Interviewer: Which residue stands out at this site?

Designer: A phenylalanine on a target helix, surrounded by side chains from the binder's third and fourth helices. The target is a transposase IS200-like domain-containing protein from Ignavibacteriota, and the design is a 93-residue minibinder. The structures and all effects on binding are computed, not measured, and reflect how a prediction rates the interface.

Interviewer: The target sequence is: MIRNEFNSRKSIRLKGYDYSNPWWYYVTICVKEHRCHLGRVSKDKVELSTCGLIAKQFWEEIPKHFPDTEIDYFVVMPNHIHGIIIINESRDVIYNVPTKENYFSDISPNKRSLSVIIRTYKAAVTRECHKNENKEFQWQRNYYDRIIRNEKELFHIRKYILQNPLKWEFEKQFPINIEL

The starting binder is: SEELKEKFLKKVEELYNFIKREFGGESEEIEEFIDDLKELIELLKNGAPKEEILEAMQKVVARDPYVEYKIAADEEAQDLYQEVLKNAIEYLQ

Computed backbone of the complex, before any changes:
Amino acid sequence: MIRNEFNSRKSIRLKGYDYSNPWWYYVTICVKEHRCHLGRVSKDKVELSTCGLIAKQFWEEIPKHFPDTEIDYFVVMPNHIHGIIIINESRDVIYNVPTKENYFSDISPNKRSLSVIIRTYKAAVTRECHKNENKEFQWQRNYYDRIIRNEKELFHIRKYILQNPLKWEFEKQFPINIEL
Amino acid sequence: SEELKEKFLKKVEELYNFIKREFGGESEEIEEFIDDLKELIELLKNGAPKEEILEAMQKVVARDPYVEYKIAADEEAQDLYQEVLKNAIEYLQ
Repeated sequence: MIRNEFNSRKSIRLKGYDYSNPWWYYVTICVKEHRCHLGRVSKDKVELSTCGLIAKQFWEEIPKHFPDTEIDYFVVMPNHIHGIIIINESRDVIYNVPTKENYFSDISPNKRSLSVIIRTYKAAVTRECHKNENKEFQWQRNYYDRIIRNEKELFHIRKYILQNPLKWEFEKQFPINIEL
Repeated sequence: SEELKEKFLKKVEELYNFIKREFGGESEEIEEFIDDLKELIELLKNGAPKEEILEAMQKVVARDPYVEYKIAADEEAQDLYQEVLKNAIEYLQ
């Protein structure tokens, strides 16, 4: 990584944030106790369960319910979801000229929006799974997120989401939660 | 075989050294991952049974989402992690 790129990242964290750009979030959501309620790995691919298909469909529908969002790459795995959610900036919030008072607000509107999006998504999937014979389905509490800081990170994260076959092969051959 | 174990051990050591050097001290999650790698290394060096090696490797794979992000966002971390997975599969089969 070029030294200037690293220093620029530090400089942008709290001041000088570019509100004209969308926010790209890498998100991970896990099933409670890492149970494989969403599917299983078979022949180098994930075979989704009914709950896995619900989770996939509802993820694809996030922009319908939150028009300021877009989805990028994502994958539904047997016990978790990795995905990239893009949150476009609100014009009303973004066009306010930053003042000392606005600058000292440490809470990004897009971070609060992500929390609402993920909570709403998790609840919808859980309700639908319970209707479809999996009343024991639960998500792990909370979720994990990180802002994707630059194009290099985005490239590597997209690659990881789509092309991590050795992790899937290992988990298939050596499952942690052995049924026997 | 002993040859497969030595290849596996070498790759785990490479990943351990990289993570410790580049990410060491960043968080409790990273420190736990470093500790899991260290345990795997010690078990391999001491000739532990494959069952114990498998359990240690499963901890490396079932890692915290923050650690997974750090690996996903870094090309060298990804490459080293993939090599560890490849050698683990070959050794533990």

What does Pro65Thr do in the binder's third helix?

Designer: Pro65 rests against the target's Thr28 and Tyr144. With threonine, the modelled interaction gets weaker, so the starting design remains our baseline, the best so far. The mutant cannot be placed reliably on the target, which leaves no contacts to explain the loss.

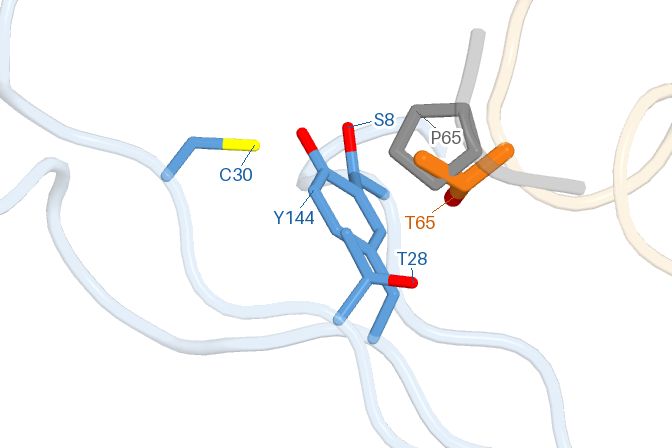
Pro65Thr near target Thr28, Cys30 and Tyr144, with the old side chain gray, the new one orange and target residues blue. Dashes in these pictures mark polar contacts in a single prediction; the description keeps to bonds found in a majority of the models.

Interviewer: What about Gln93Arg, at the binder's tip?

Designer: Gln93 only grazes the target's Gln173 and Phe174. The predicted interaction is essentially unchanged, and the baseline stays. Arginine is just as peripheral, which probably explains the indifference.

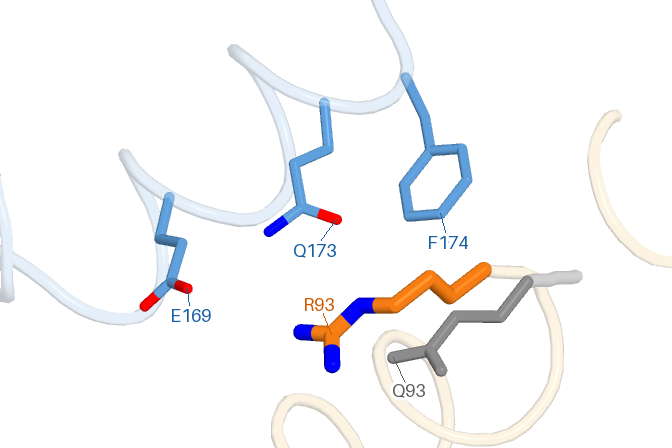
Gln93Arg beside target Glu169, Gln173 and Phe174.

Interviewer: And Glu68Ser together with Gln93Arg?

Designer: Glu68, in the third helix, hydrogen-bonds to the target's His82 and Tyr160 and forms a salt bridge with Lys167, while Gln93 is at the fringe. The modelled interaction gets stronger, and both mutations enter the baseline. Ser68 hydrogen-bonds to Tyr26 and Thr28 on a target strand and still touches Tyr160. Since Gln93Arg alone is neutral, serine likely deserves the credit. A short hydroxyl side chain may fit here better than a long, charged one.

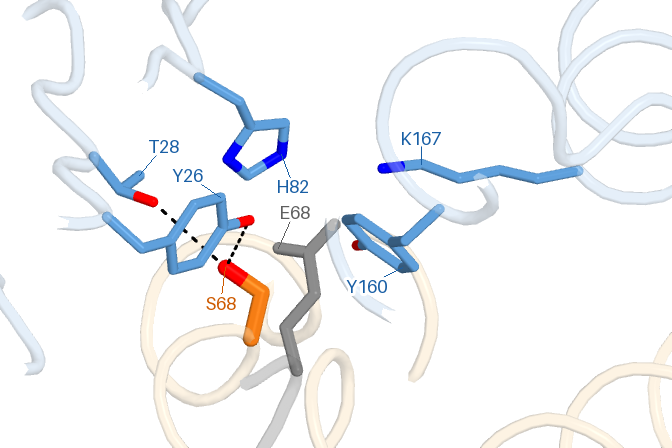
Glu68Ser among target Tyr26, Thr28, His82, Tyr160 and Lys167.

Interviewer: How does Ala62Ile with Pro65Thr fare?

Designer: Both lie in the third helix. Ala62 hardly reaches the target's His34 and Ile176, and Pro65 now sits against its His80. The pair strengthens the modelled interaction and is carried forward. Ile62 meets the target's hydrophobic Ile176, Ile178 and Leu180, while Thr65 keeps His80 and hydrogen-bonds to Lys167. Threonine hurts in the starting design, so either isoleucine outweighs it or its new surroundings suit it better.

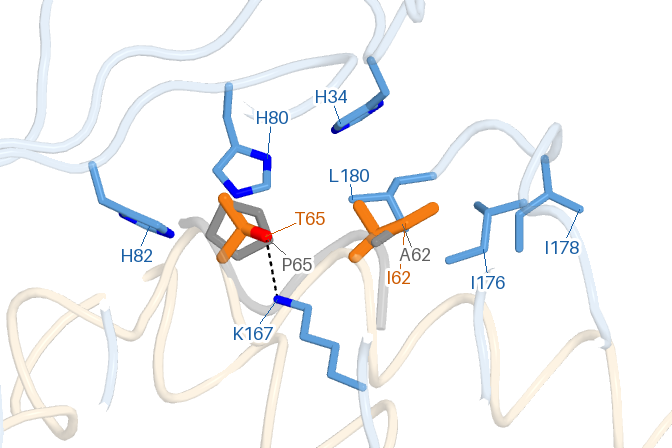
Ala62Ile and Pro65Thr with target His80, Lys167, Ile176, Ile178 and Leu180.

Interviewer: What happens with Ala73Lys and Glu75Leu?

Designer: Ala73, in the third helix, touches the target's Glu153 and Ile157, and Glu75, in the fourth, touches its His156. The modelled interaction becomes far weaker, and neither is kept. Leu75 retains the histidine contact, but Lys73 brings a positive charge close to target Arg146, which loses its hydrogen bond to the backbone of binder Lys70. Repulsion is a plausible cause, though the leucine may contribute.

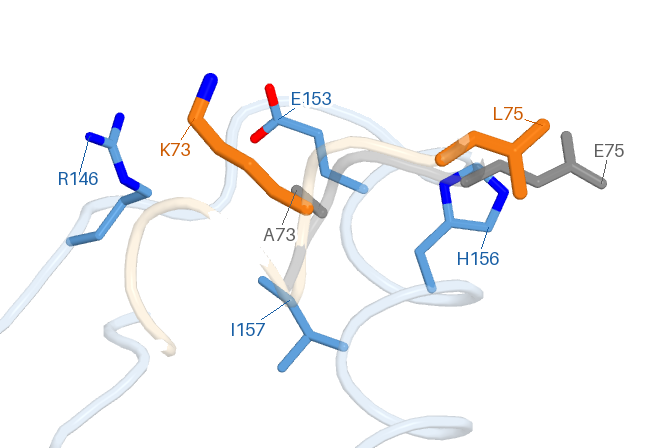
Ala73Lys and Glu75Leu near target Arg146, Glu153, His156 and Ile157.

Interviewer: What does Asp64Ala do?

Designer: Asp64, in the third helix, has a hydrogen bond to the target's Tyr160 and a salt bridge to its Lys167. Alanine gives a stronger predicted interaction and joins the baseline. It only brushes Tyr160, but binder Ser68 regains a hydrogen bond to target Thr28, and binder Ala72 gains a backbone hydrogen bond with target Ile157. Perhaps the helix settles better, or the aspartate's bonds never repay the cost of stripping water from its charge.

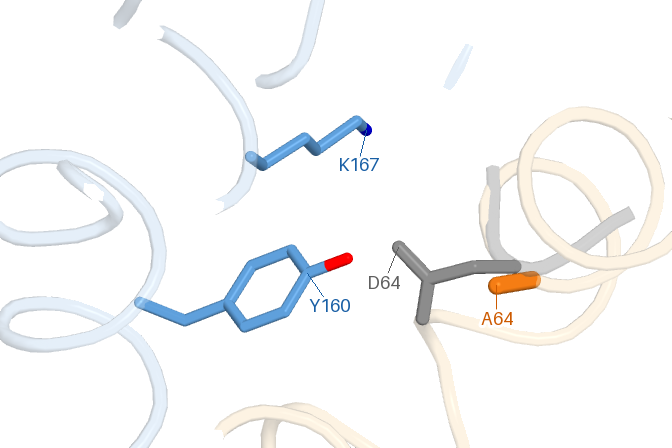
Asp64Ala beside target Tyr160 and Lys167.

Interviewer: Back at the tip, what about Arg93Phe?

Designer: Arg93 skims the target's Glu169, Gln173 and Phe174. The interaction weakens in the model, so arginine stays. Phe93 does lie more fully against Gln173 and Phe174, but binder Gln58 loses its hydrogen bond to the Phe174 backbone, and the fourth helix loses contacts with target Leu166. The local gain may disturb the fit elsewhere.

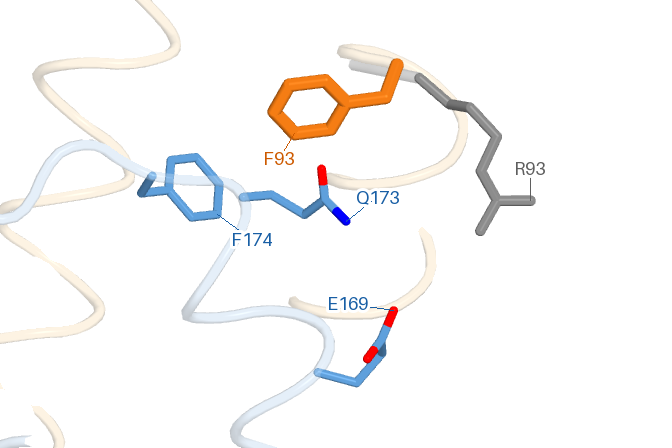
Arg93Phe with target Glu169, Gln173 and Phe174.

Interviewer: And the mutant carrying Glu29Lys and Tyr69Arg?

Designer: Glu29, in the second helix, touches target Tyr144. Tyr69, in the third, lies against the target's Tyr26 and Tyr144, and its backbone hydrogen-bonds to Arg146. Predicted binding is much weaker, and the baseline stands. No trustworthy bound arrangement emerges, so blaming the added positive charge near Arg146 is only a guess.

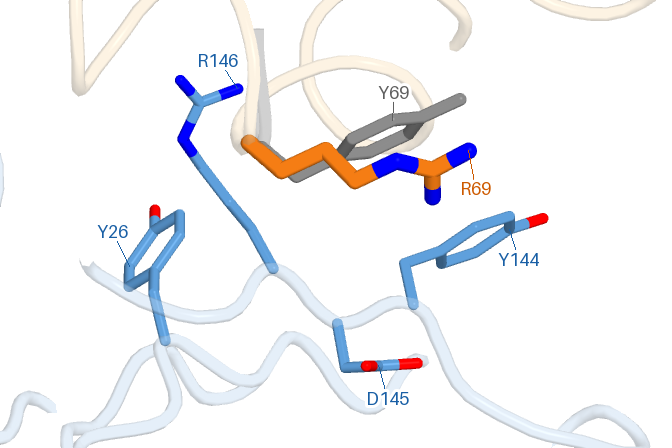
Tyr69Arg near target Tyr26, Tyr144, Asp145 and Arg146.

Interviewer: What about Tyr69Phe with Arg93Pro?

Designer: Tyr69 has those same aromatic partners, and Arg93 remains marginal. Here too the modelled interaction gets far weaker, and both mutations are dropped. Phe69 keeps the backbone bond to target Arg146 but loses both tyrosine contacts, while Pro93 stays at the edge. Binder Thr65 also loses its bond to target Lys167. The tyrosine hydroxyl may help position the ring, but an effect of proline cannot be excluded.

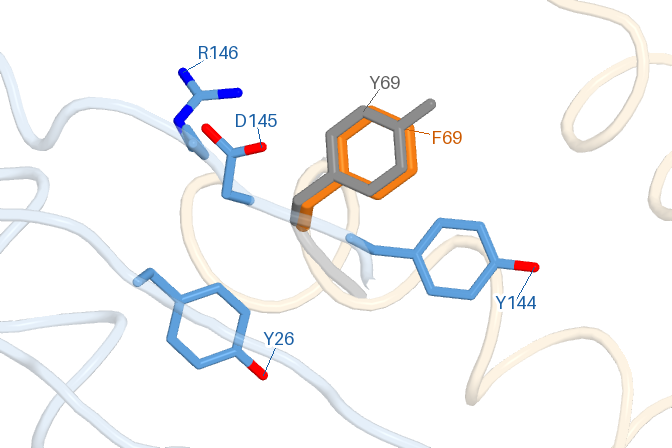
Tyr69Phe near target Tyr26, Tyr144, Asp145 and Arg146.

Interviewer: How do Glu55Asp and Tyr81Phe turn out?

Designer: Glu55, in the third helix, reaches target Ile178, and Tyr81, in the fourth, scarcely meets target Tyr160. Together the mutations weaken the modelled interaction, so the baseline is unchanged. Asp55 has no lasting contact, and Phe81 just grazes target Lys167. The shorter reach of aspartate could matter, as could binder Lys86 and Ile89 losing touch with target Leu166.

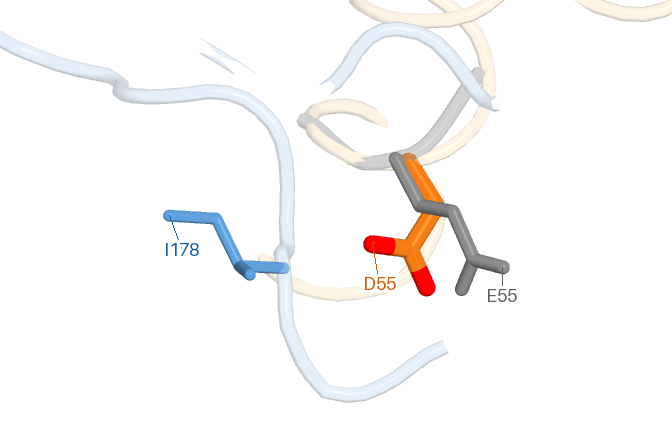
Glu55Asp beside target Ile178.

Interviewer: What does Tyr69Asp do by itself?

Designer: It replaces the ring lying against the target's Tyr26 and Tyr144. The predicted interaction is weaker, and tyrosine stays. Asp69 touches the target's Tyr26 and Arg146 but not Tyr144. A negative charge beside that arginine apparently cannot make up for the lost aromatic contact.

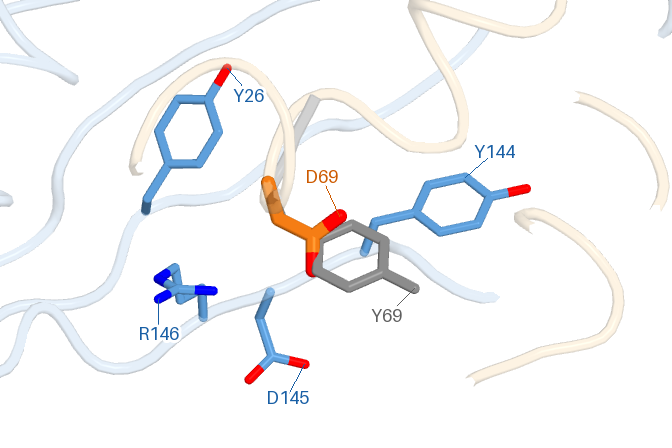
Tyr69Asp near target Tyr26, Tyr144, Asp145 and Arg146.

Interviewer: And Tyr66Ile with Ala72Leu, both in the third helix?

Designer: Tyr66 nestles among the target's Cys30, His34, Gln140, Tyr144 and Leu180, hydrogen-bonding to His34 and Gln140. Ala72 fits against its Tyr26, Ile157 and Tyr160. The modelled interaction weakens sharply, and neither mutation is kept. Ile66 retains only His34 and Tyr144, without hydrogen bonds, and Leu72 retains only Tyr160. Isoleucine probably underfills one space while leucine overfills the other, though their effects cannot be separated.

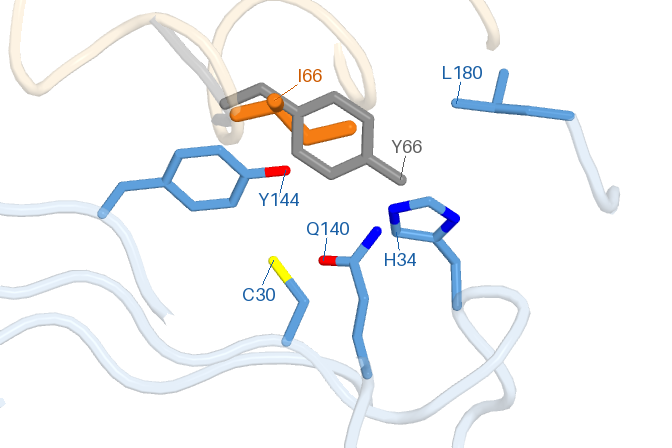
Tyr66Ile among target Cys30, His34, Gln140, Tyr144 and Leu180.

Interviewer: What comes of Arg63Tyr with Gln82Asn?

Designer: Arg63, in the third helix, touches target Leu180. Gln82, in the fourth, hydrogen-bonds to the target's Asn164 and touches Leu166. The modelled interaction comes out stronger, making this mutant the baseline. Yet Tyr63 has no persistent target contact, and Asn82 keeps only Leu166. The contacts do not explain the gain.

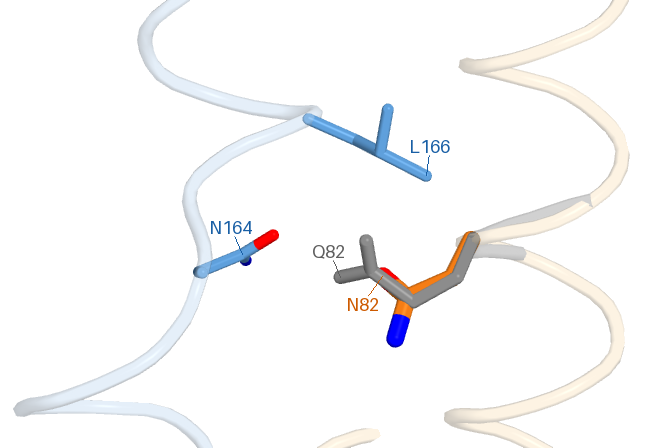
Gln82Asn beside target Asn164 and Leu166.

Interviewer: What about Leu85Phe?

Designer: Leu85, in the fourth helix, sits against the target's Leu166, Lys167 and Phe170, the phenylalanine I began with. A far weaker interaction is predicted, so leucine stays. Phe85 has the same partners, but binder Gln58 loses contact with Phe170. The larger, stiffer ring may crowd an already snug patch.

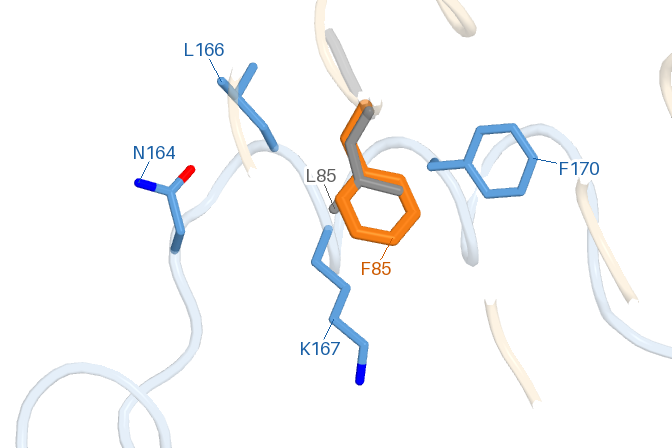
Leu85Phe with target Asn164, Leu166, Lys167 and Phe170.

Interviewer: And Asp79Tyr?

Designer: Asp79, also in the fourth helix, makes no consistent contact with the target. The mutation weakens the modelled interaction and is left out. Tyrosine finds no regular partner either, so the contacts offer no reason.

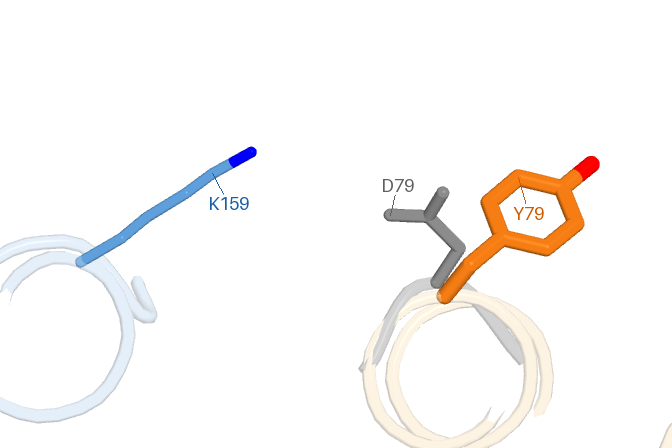
Asp79Tyr shown with target Lys159.

Interviewer: Which design is best overall?

Designer: The one carrying Ala62Ile, Arg63Tyr, Asp64Ala, Pro65Thr, Glu68Ser, Gln82Asn and Gln93Arg. Its modelled interaction is far stronger than the starting design's, and its interface is predicted with confidence.

Its sequence is: SEELKEKFLKKVEELYNFIKREFGGESEEIEEFIDDLKELIELLKNGAPKEEILEAMQKVVIYATYVSYKIAADEEAQDLYNEVLKNAIEYLR

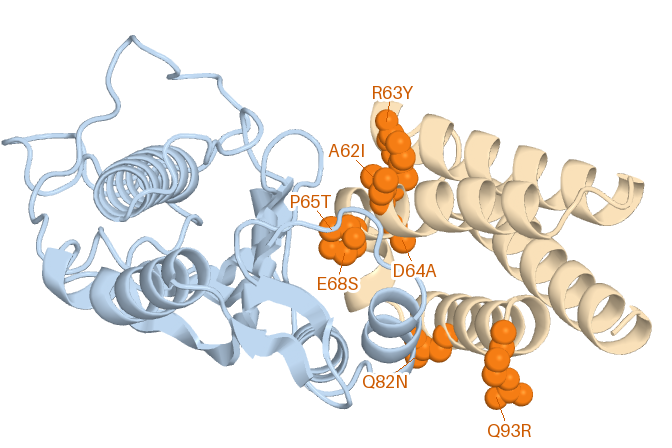
The final complex, with the target pale blue, the binder pale orange and side chains that differ from the start as orange spheres.

Interviewer: So what does this target want from a binder?

Designer: The predictions favor a closely fitted, largely hydrophobic surface around target Phe170, supplied by binder Met57, Gln58, Val61, Leu85, Ala88 and Ile89. Binder Leu54 and Leu92 extend it to target Phe174, and Ile62 reaches target Ile176.

Toward the target's strands, they favor tyrosines at binder positions 66 and 69, the first hydrogen-bonding to target His34 and Gln140, the second lying against target Tyr26 and Tyr144. Small, uncharged Ala64 and Ser68 are preferred to the original acids, even though those form salt bridges.

They disfavor phenylalanine at binder position 85 or 93 and every tested replacement of Tyr69. Alanine looks safest at 72 and 73, avoiding bulk and extra positive charge near target Arg146, although the evidence there, as for Ile62 and Tyr66, comes only from paired mutations.